The binder covers a mixed surface of helix, strand and loop on a DUF192 domain-containing protein from Aidingimonas, where exposed aromatic and methionine side chains lie among arginines and small polar residues. The starting design is a 78-residue minibinder. The structures and binding effects described here may be plausible, but all are computed and none is measured.

Target sequence: MTPRRLLVTVLWLSLTSAVSAGEHASSDMAFDTGTLTIDTGEREERLSVELAKTGQQRSRGLMERDHLDDDAGMLFLYEQERSSRTSFWMYRTRIPLDIAFIDGAGEIAAMRRMPPCEAESPGGCPTYEAGVAYVAALEVNAGYFEERGIDIGDRVALDGESVGRDGER

Starting binder: EEEEEEDSFDAEDIFAILKEGVEEGLSDETVRAAFYRALESQSLEEEDRAFMKEIIEDFLEMYEAEDAEAIMKFPDRF

Structure prediction before any mutation:
């Protein structure tokens, strides 16, 4: 009596609707992440940031989000210094934000409060001029800077490196 | 003449195209073509491209509605 052959590696590939349990509110657009530090002169504040590096990432920004963690934000990065006349906008942005504009020395040079905008047309949403030349901008929950004593002149670093371009030499 | 050194398309590019359309009196089709040409130059995932198309169509509705006053309030590109 020989046990019969079972050399058949039957590929049991039936299933499979992998009914994945994707309960995460997944974003269609991927953002790299980093750790930002803000030096107020008396202490150092840390937050986790998503990095908006391309035009599409910057245009998406925090649009359509319902939540931003208390110690989280989005850092907008530019290859060239931006004019003081450029603006940010809140079209399709559901959470109230504060923004800090960071100059070439890596210092916060201006701040704005930006309420959500639910207008159906982009023309129904105000824009927020920087008022200063900048190399980066940081969006956080409204109130974040005030609650932590972050203000004009504070220095910003990403992953331990100044956001300013003067430090690249 | 400018050289296209940028490899990305953002909201300031949208504003610039709309303002040029108003200032030059460009047809709806010319403005639409300018938007989609700029978008096609981008290397985007399908989902990101679909998002940018949606945004572009919102702005094209403004242009087609001749909302020049709102368009000219958008900041300059720099």
């Amino acid at each position: 009596m020989t046990p019969r052959r079972l050399l058949v590696t039957v590929l049991w590939l039936s299933l499979t609707s992998a009914v994945s349990a994707g309960e995460h509110a997944s974003s269609d657009m991927a953002f790299d992440t980093g750790t930002l530090t803000i030096d107020t002169g008396e202490r150092e504040e840390r937050l986790s940031v998503e990095l908006a590096k391309t035009g599409q990432q910057r245009s998406r920004g925090l649009m359509e989000r319902d939540h931003l963690d208390d110690d989280a934000g989005m850092l907008f990065l530019y290859e060239q210094e931006r004019s003081s006349r450029t603006s940010f906008w809140m079209y399709r942005t559901r959470i109230p934000l504060d923004i800090a504009f960071i100059d070439g020395a890596g210092e916060i040079a201006a701040m704005r409060r930006m309420p959500p905008c639910e207008a159906e047309s982009p023309g129904g949403c105000p824009t927020y001029e920087a008022g200063v030349a900048y190399v980066a901008a940081l969006e956080v929950n409204a109130g974040y800077f005030e609650e932590r004593g972050i203000d004009i002149g504070d220095r910003v670093a990403l992953d331990g490196e100044s956001v300013g371009r003067d430090g690249e030499r | 003449e400018e050289e296209e050194e940028e490899d990305s398309f953002d909201a300031e590019d949208i504003f610039a195209i709309l303002k040029e359309g108003v200032e030059e009196g460009l047809s709806d089709e010319t403005v639409r073509a300018a938007f989609y040409r700029a978008l096609e130059s981008q290397s985007l995932e399908e989902e990101d491209r679909a998002f940018m198309k949606e945004i572009i169509e919102d702005f094209l509705e403004m242009y087609e509605a001749e909302d020049a006053e709102a368009i000219m309030k958008f900041p300059d590109r720099f």

The E6D/A11L/F78Q variant is predicted to bind more strongly than the starting design. Leu11, in the binder's first helix, keeps alanine's backbone hydrogen bond to target Ser59 and contact with Trp89, and now also rests against Ser59. In the binder's loops, Asp6 begins to graze the target around Gly55, while Gln78 adds target Thr86 to its Ser83 contact. The pose shifts, and no single edit can be credited. This variant becomes the working design.

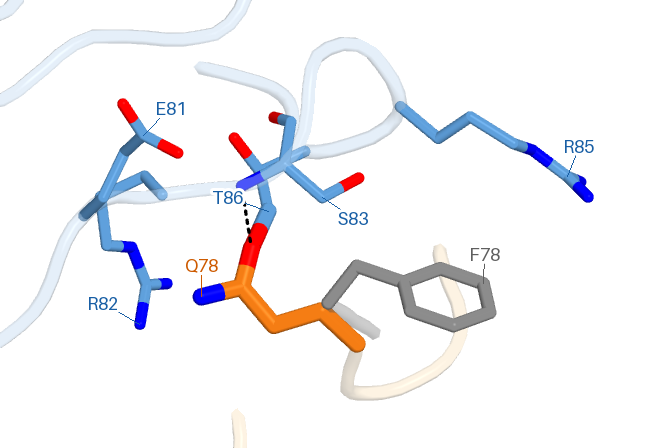
F78Q near target Ser83, Arg85 and Thr86, with the old side chain in gray, the new one in orange and target residues in blue. Each close-up shows one of several predicted models, with close polar atoms joined by dashes; some don't hold up in repeat predictions, and the text doesn't count them.

Incorporating E47A is expected to boost affinity. Glu47, in the binder's third helix, only brushes target Ser26 and Asp28, whereas alanine settles against Asp28, and binder Glu54 gains a hydrogen bond to Ser26. Removing a negative charge beside an aspartate probably allows a closer approach. The edit is kept.

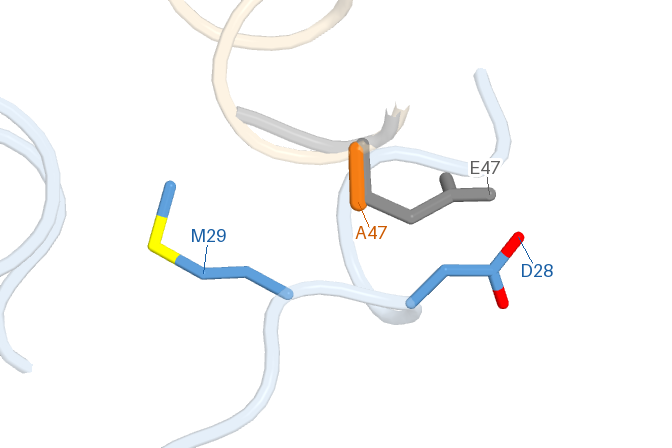
E47A beside target Asp28 and Met29, with the old binder laid onto the new pose.

The binder with I55P/E57L is a far weaker predicted hit than the working design. Ile55 lightly touches target Met63, Tyr91 and Arg92, and Glu57 has no stable partner. The variant cannot be placed reliably, so its contacts are unknown, but proline may disrupt the third helix. Both edits are dropped.

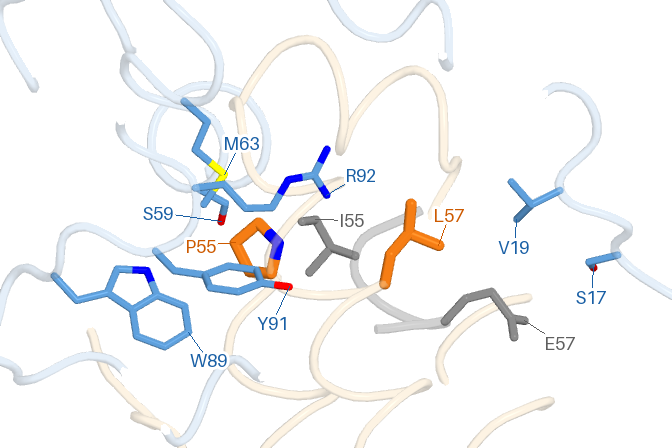
I55P/E57L laid onto the earlier pose, near target Met63, Trp89, Tyr91 and Arg92.

Modelling estimates that D6E/L11A, which restores two starting residues, diminishes binding. In the working design, Asp6 lies against target Thr54 and forms a backbone hydrogen bond with Gly55; Glu6 does neither. Ala11 keeps the backbone bond to target Ser59 but loses leucine's packing against Ser59 and Trp89. At least one of Asp6 and Leu11 evidently helps, and both stay.

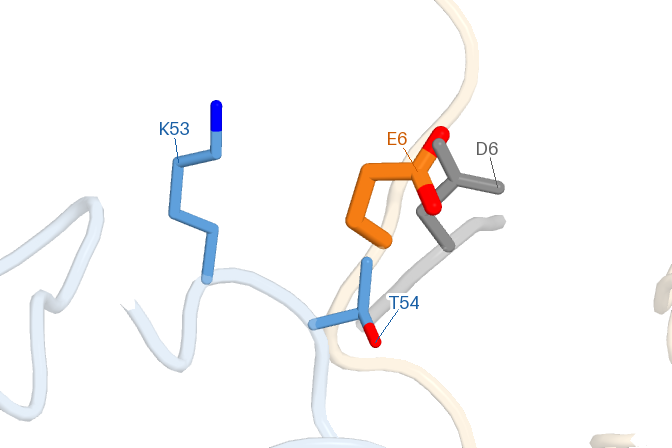
D6E near target Lys53 and Thr54.

For the F9V/E54D variant, the interface is predicted to bind worse. Valine in the binder's opening loop loses Phe9's backbone hydrogen bond to target Gln56. Asp54 loses both the hydrogen bond to target Ser26 and the salt bridge to Arg92, perhaps because its shorter side chain reaches less well. The pose shifts, and the variant is set aside.

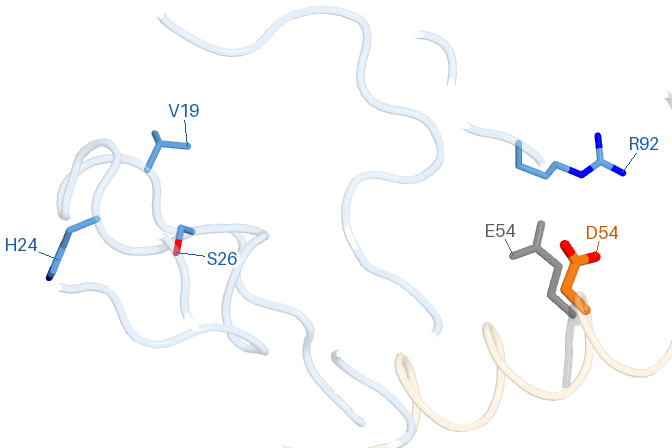
E54D near target Ser26 and Arg92.

The E12Q/D13W variant's predicted affinity sinks below that of the working design. Glu12, in the first helix, forms a salt bridge with target Arg82, which neutral glutamine only skims. Position 13 has no lasting contact with either side chain, so the lost charge pair is the likelier cause. Neither edit is kept.

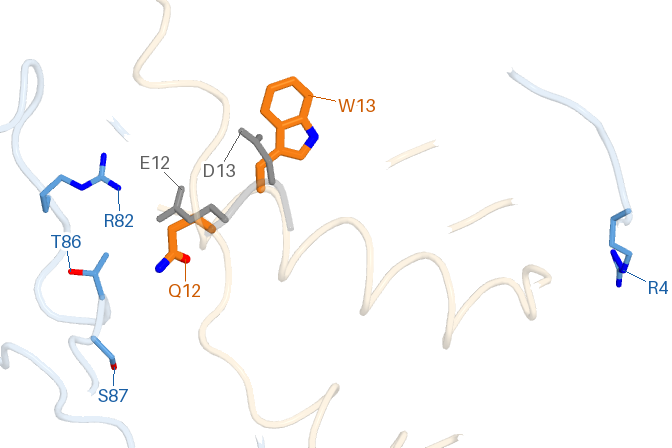
E12Q/D13W near target Arg82, Thr86 and Ser87.

The A47I/E54D variant is predicted to bind less strongly than the working design. The bulkier Ile47 leaves target Asp28 and only grazes Met29. Here Asp54 retains the salt bridge to target Arg92 but again lacks the Ser26 hydrogen bond. The pose shifts, and binder Asp48 parts from target Gln56. Either edit could be responsible, and both are discarded.

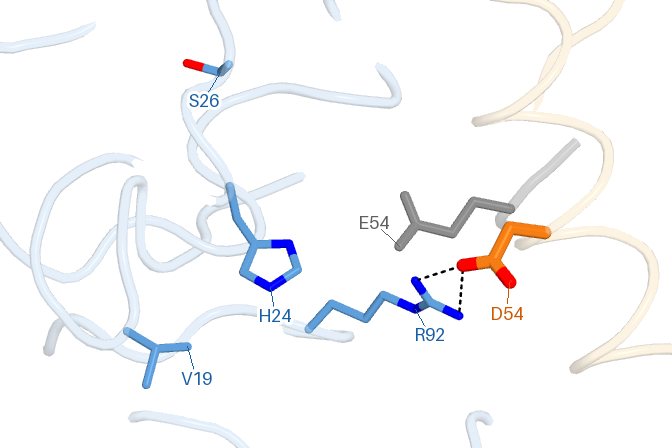
E54D in this variant, with target His24, Ser26 and Arg92.

Incorporating R77D is expected to reduce affinity. Arg77, in the binder's closing loop, has no steady partner, and aspartate makes only glancing contact with target Arg82 and Thr86. The pose moves, separating binder Phe15 from target Trp89 and binder Gln78 from target Thr86. These losses seem to outweigh any attraction to Arg82, and Arg77 stays.

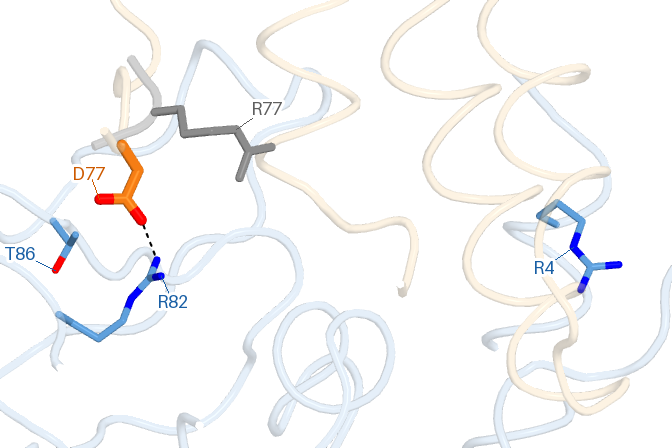
R77D near target Arg82 and Thr86.

The binder with E3G/A50F is a much weaker predicted hit. Neither position, in the opening loop and third helix respectively, holds a contact before or after. Binder Glu54 loses its hydrogen bond to target Ser26, but the contacts do not explain so large a drop. The edits are rejected.

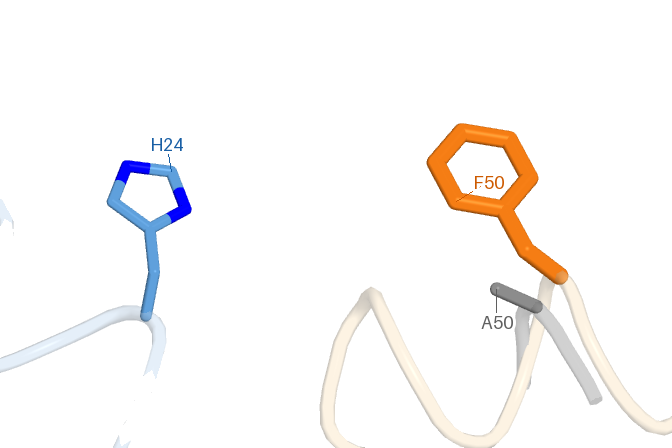
A50F near target His24.

Modelling estimates that F51M/R77Y sharply diminishes binding. Phe51, in the third helix, nestles among target Ser26, Met29, Ser59, Arg60 and Met63, while Arg77 makes no stable contact. No dependable pose emerges for the variant. Flexible methionine may fill this site less well than a flat ring, although Tyr77 could also contribute. The working design is unchanged.

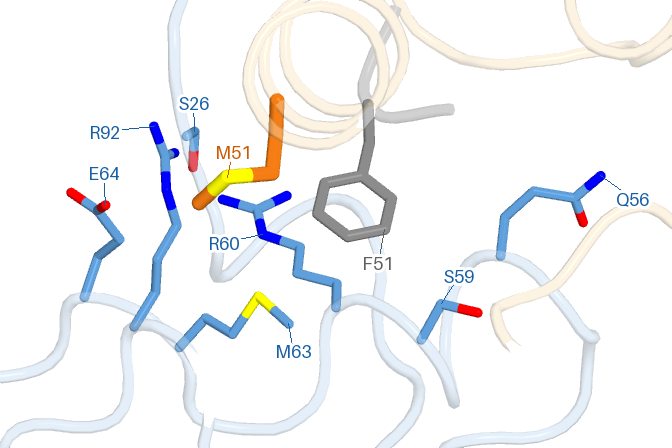
F51M among target Ser26, Ser59, Arg60 and Met63.

For the F9L/E12W/Q78L variant, the interface is predicted to bind far worse. Leu9 preserves the backbone bond to target Gln56, but Trp12 trades the Arg82 salt bridge for contact with target Thr86 and Ser87. Leu78 retains only target Arg85, giving up glutamine's hydrogen bond to Ser83 and contact with Thr86. The pose shifts, and binder Phe74 leaves target Trp89. Hydrophobic side chains appear ill suited to this polar patch, and none of the edits is kept.

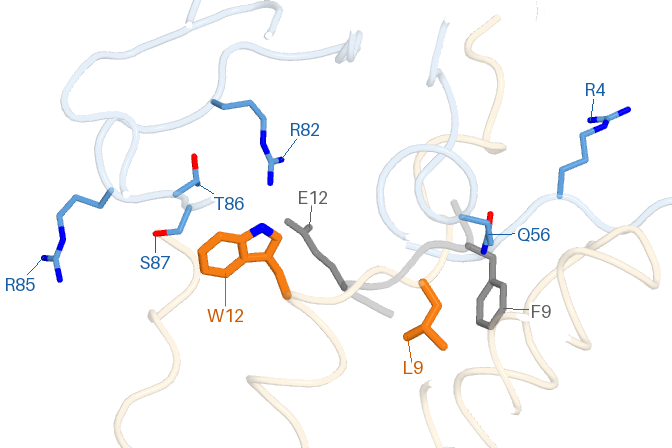
E12W and F9L near target Gln56, Arg82, Thr86 and Ser87.

The E5D/L44I variant's predicted affinity rises above that of the working design. Loop position 5 remains without a steady partner, and Ile44, also in a loop, lies against target Gln56 as leucine does. Binder Met52 gains contact with target Ser59, while binder Glu54 loses its Ser26 hydrogen bond, so the contacts offer no clear explanation. Both edits are carried forward.

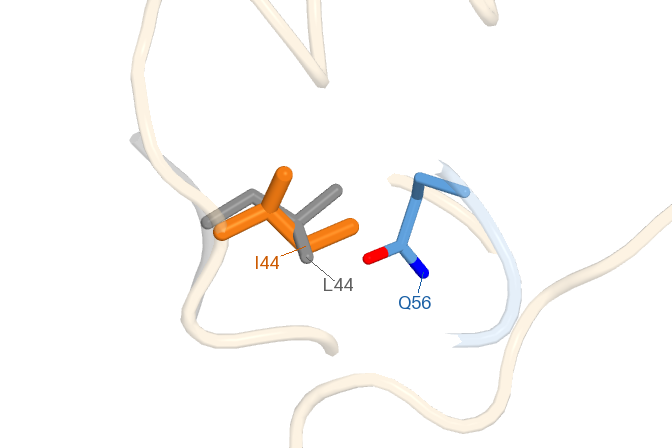
L44I beside target Gln56.

The D7N/F59M variant is predicted to bind more strongly than the working design. Asn7, in the opening loop, keeps aspartate's contact with target Thr54 and backbone bond with Gly55, and adds a backbone hydrogen bond to Gln56. Met59, in the third helix, covers target Trp89 and Pro122 as phenylalanine does. Binder Ala47 now reaches target Met29, and binder Ala50 and Glu54 engage target Ser26, suggesting a better seated helix. The pair joins the working design.

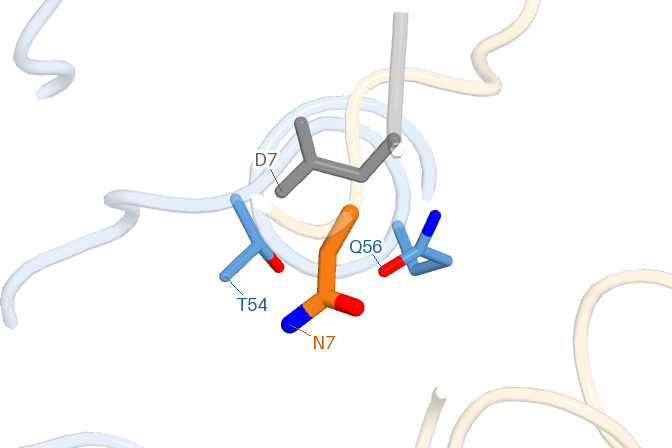
D7N beside target Thr54 and Gln56.

Incorporating I55M/R77D is expected to reduce affinity greatly. Met55 adds target Met63 to isoleucine's Tyr91 contact, and Asp77 newly meets target Arg85. However, binder Ala47 loses target Met29, and binder Ala50 loses target Ala25 and Ser26. Since R77D is already unfavorable alone, methionine's share is uncertain. Both edits are dropped.

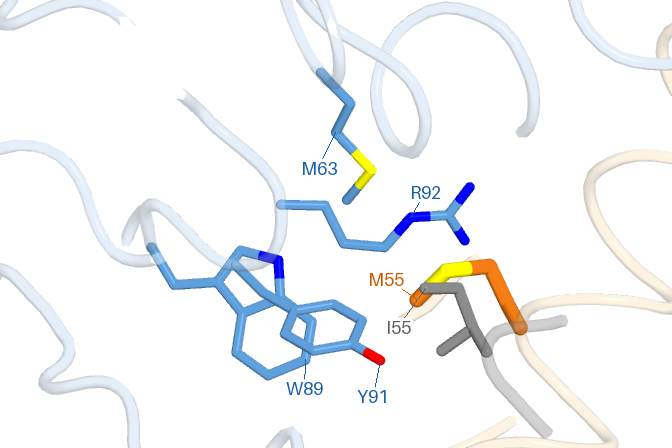
I55M near target Met63, Trp89, Tyr91 and Arg92.

The binder with E4A/F9L/E12D is a far weaker predicted hit. Position 4 stays free of stable contacts, and Asp12 preserves the salt bridge to target Arg82. Leu9 loses the backbone bond to target Gln56, and binder Asn7 lets go of target Thr54 and Gly55. New hydrogen bonds from binder Ser8 and Gln42 apparently fail to compensate for the rearranged loop. The variant is discarded.

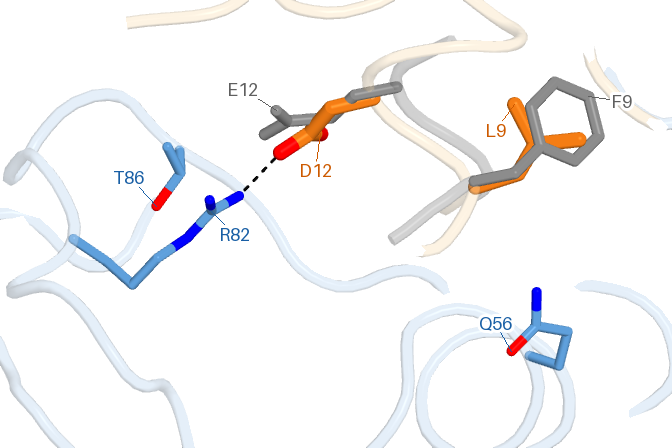
F9L and E12D near target Gln56, Arg82 and Thr86.

Modelling estimates that D10E/I55Y severely diminishes binding. In the working design, loop residue Asp10 rests against target Gly55, and Ile55 against target Tyr91. The variant yields no trustworthy pose. Either larger side chain might crowd its site, and neither is adopted.

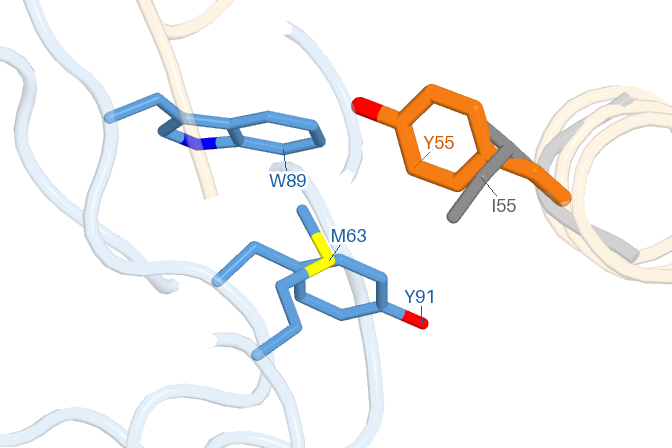
I55Y laid onto the earlier pose, near target Met63, Trp89 and Tyr91.

The best design overall carries E5D/E6D/D7N/A11L/L44I/E47A/F59M/F78Q. It is predicted to bind far better than the start, with a confidently modelled interface.

Final binder: EEEEDDNSFDLEDIFAILKEGVEEGLSDETVRAAFYRALESQSIEEADRAFMKEIIEDMLEMYEAEDAEAIMKFPDRQ

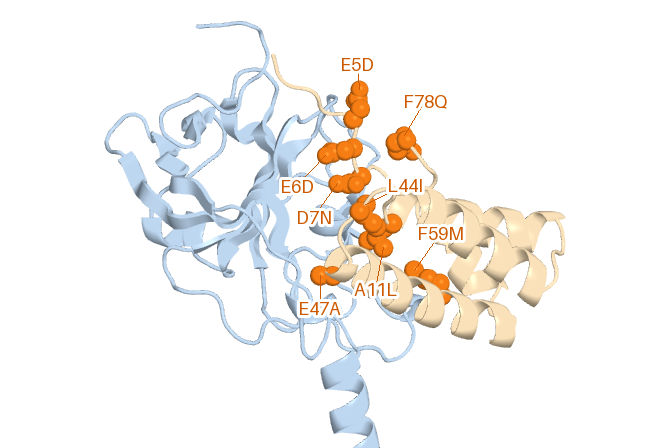
The whole final complex, with the target in pale blue, the binder in pale orange and the side chains that differ from the start as orange spheres.

For this target, the predictions favor a hydrophobic center with polar edges. Binder Leu11, Phe15, Met59 and Phe74 cover target Trp89, with Met59, Met62 and Phe74 against target Pro122. Binder Phe51 fills the site by target Met29, Arg60 and Met63, and binder Ile55 meets target Tyr91. Around this center, they favor acidic side chains at binder positions 12, 54 and 58, facing target Arg82 and Arg92, with glutamate preferred at 12 and 54. They also favor a small, neutral residue at 47 beside target Asp28, a polar glutamine at 78, and an opening loop whose Asn7 and Phe9 make backbone hydrogen bonds with target Gly55 and Gln56.

The predictions argue against aspartate at binder position 77. Less certainly, because these edits come in combinations, they disfavor removing the charge at 12, replacing Phe9, Phe51 or Ile55, and adding bulk at 47 or 50.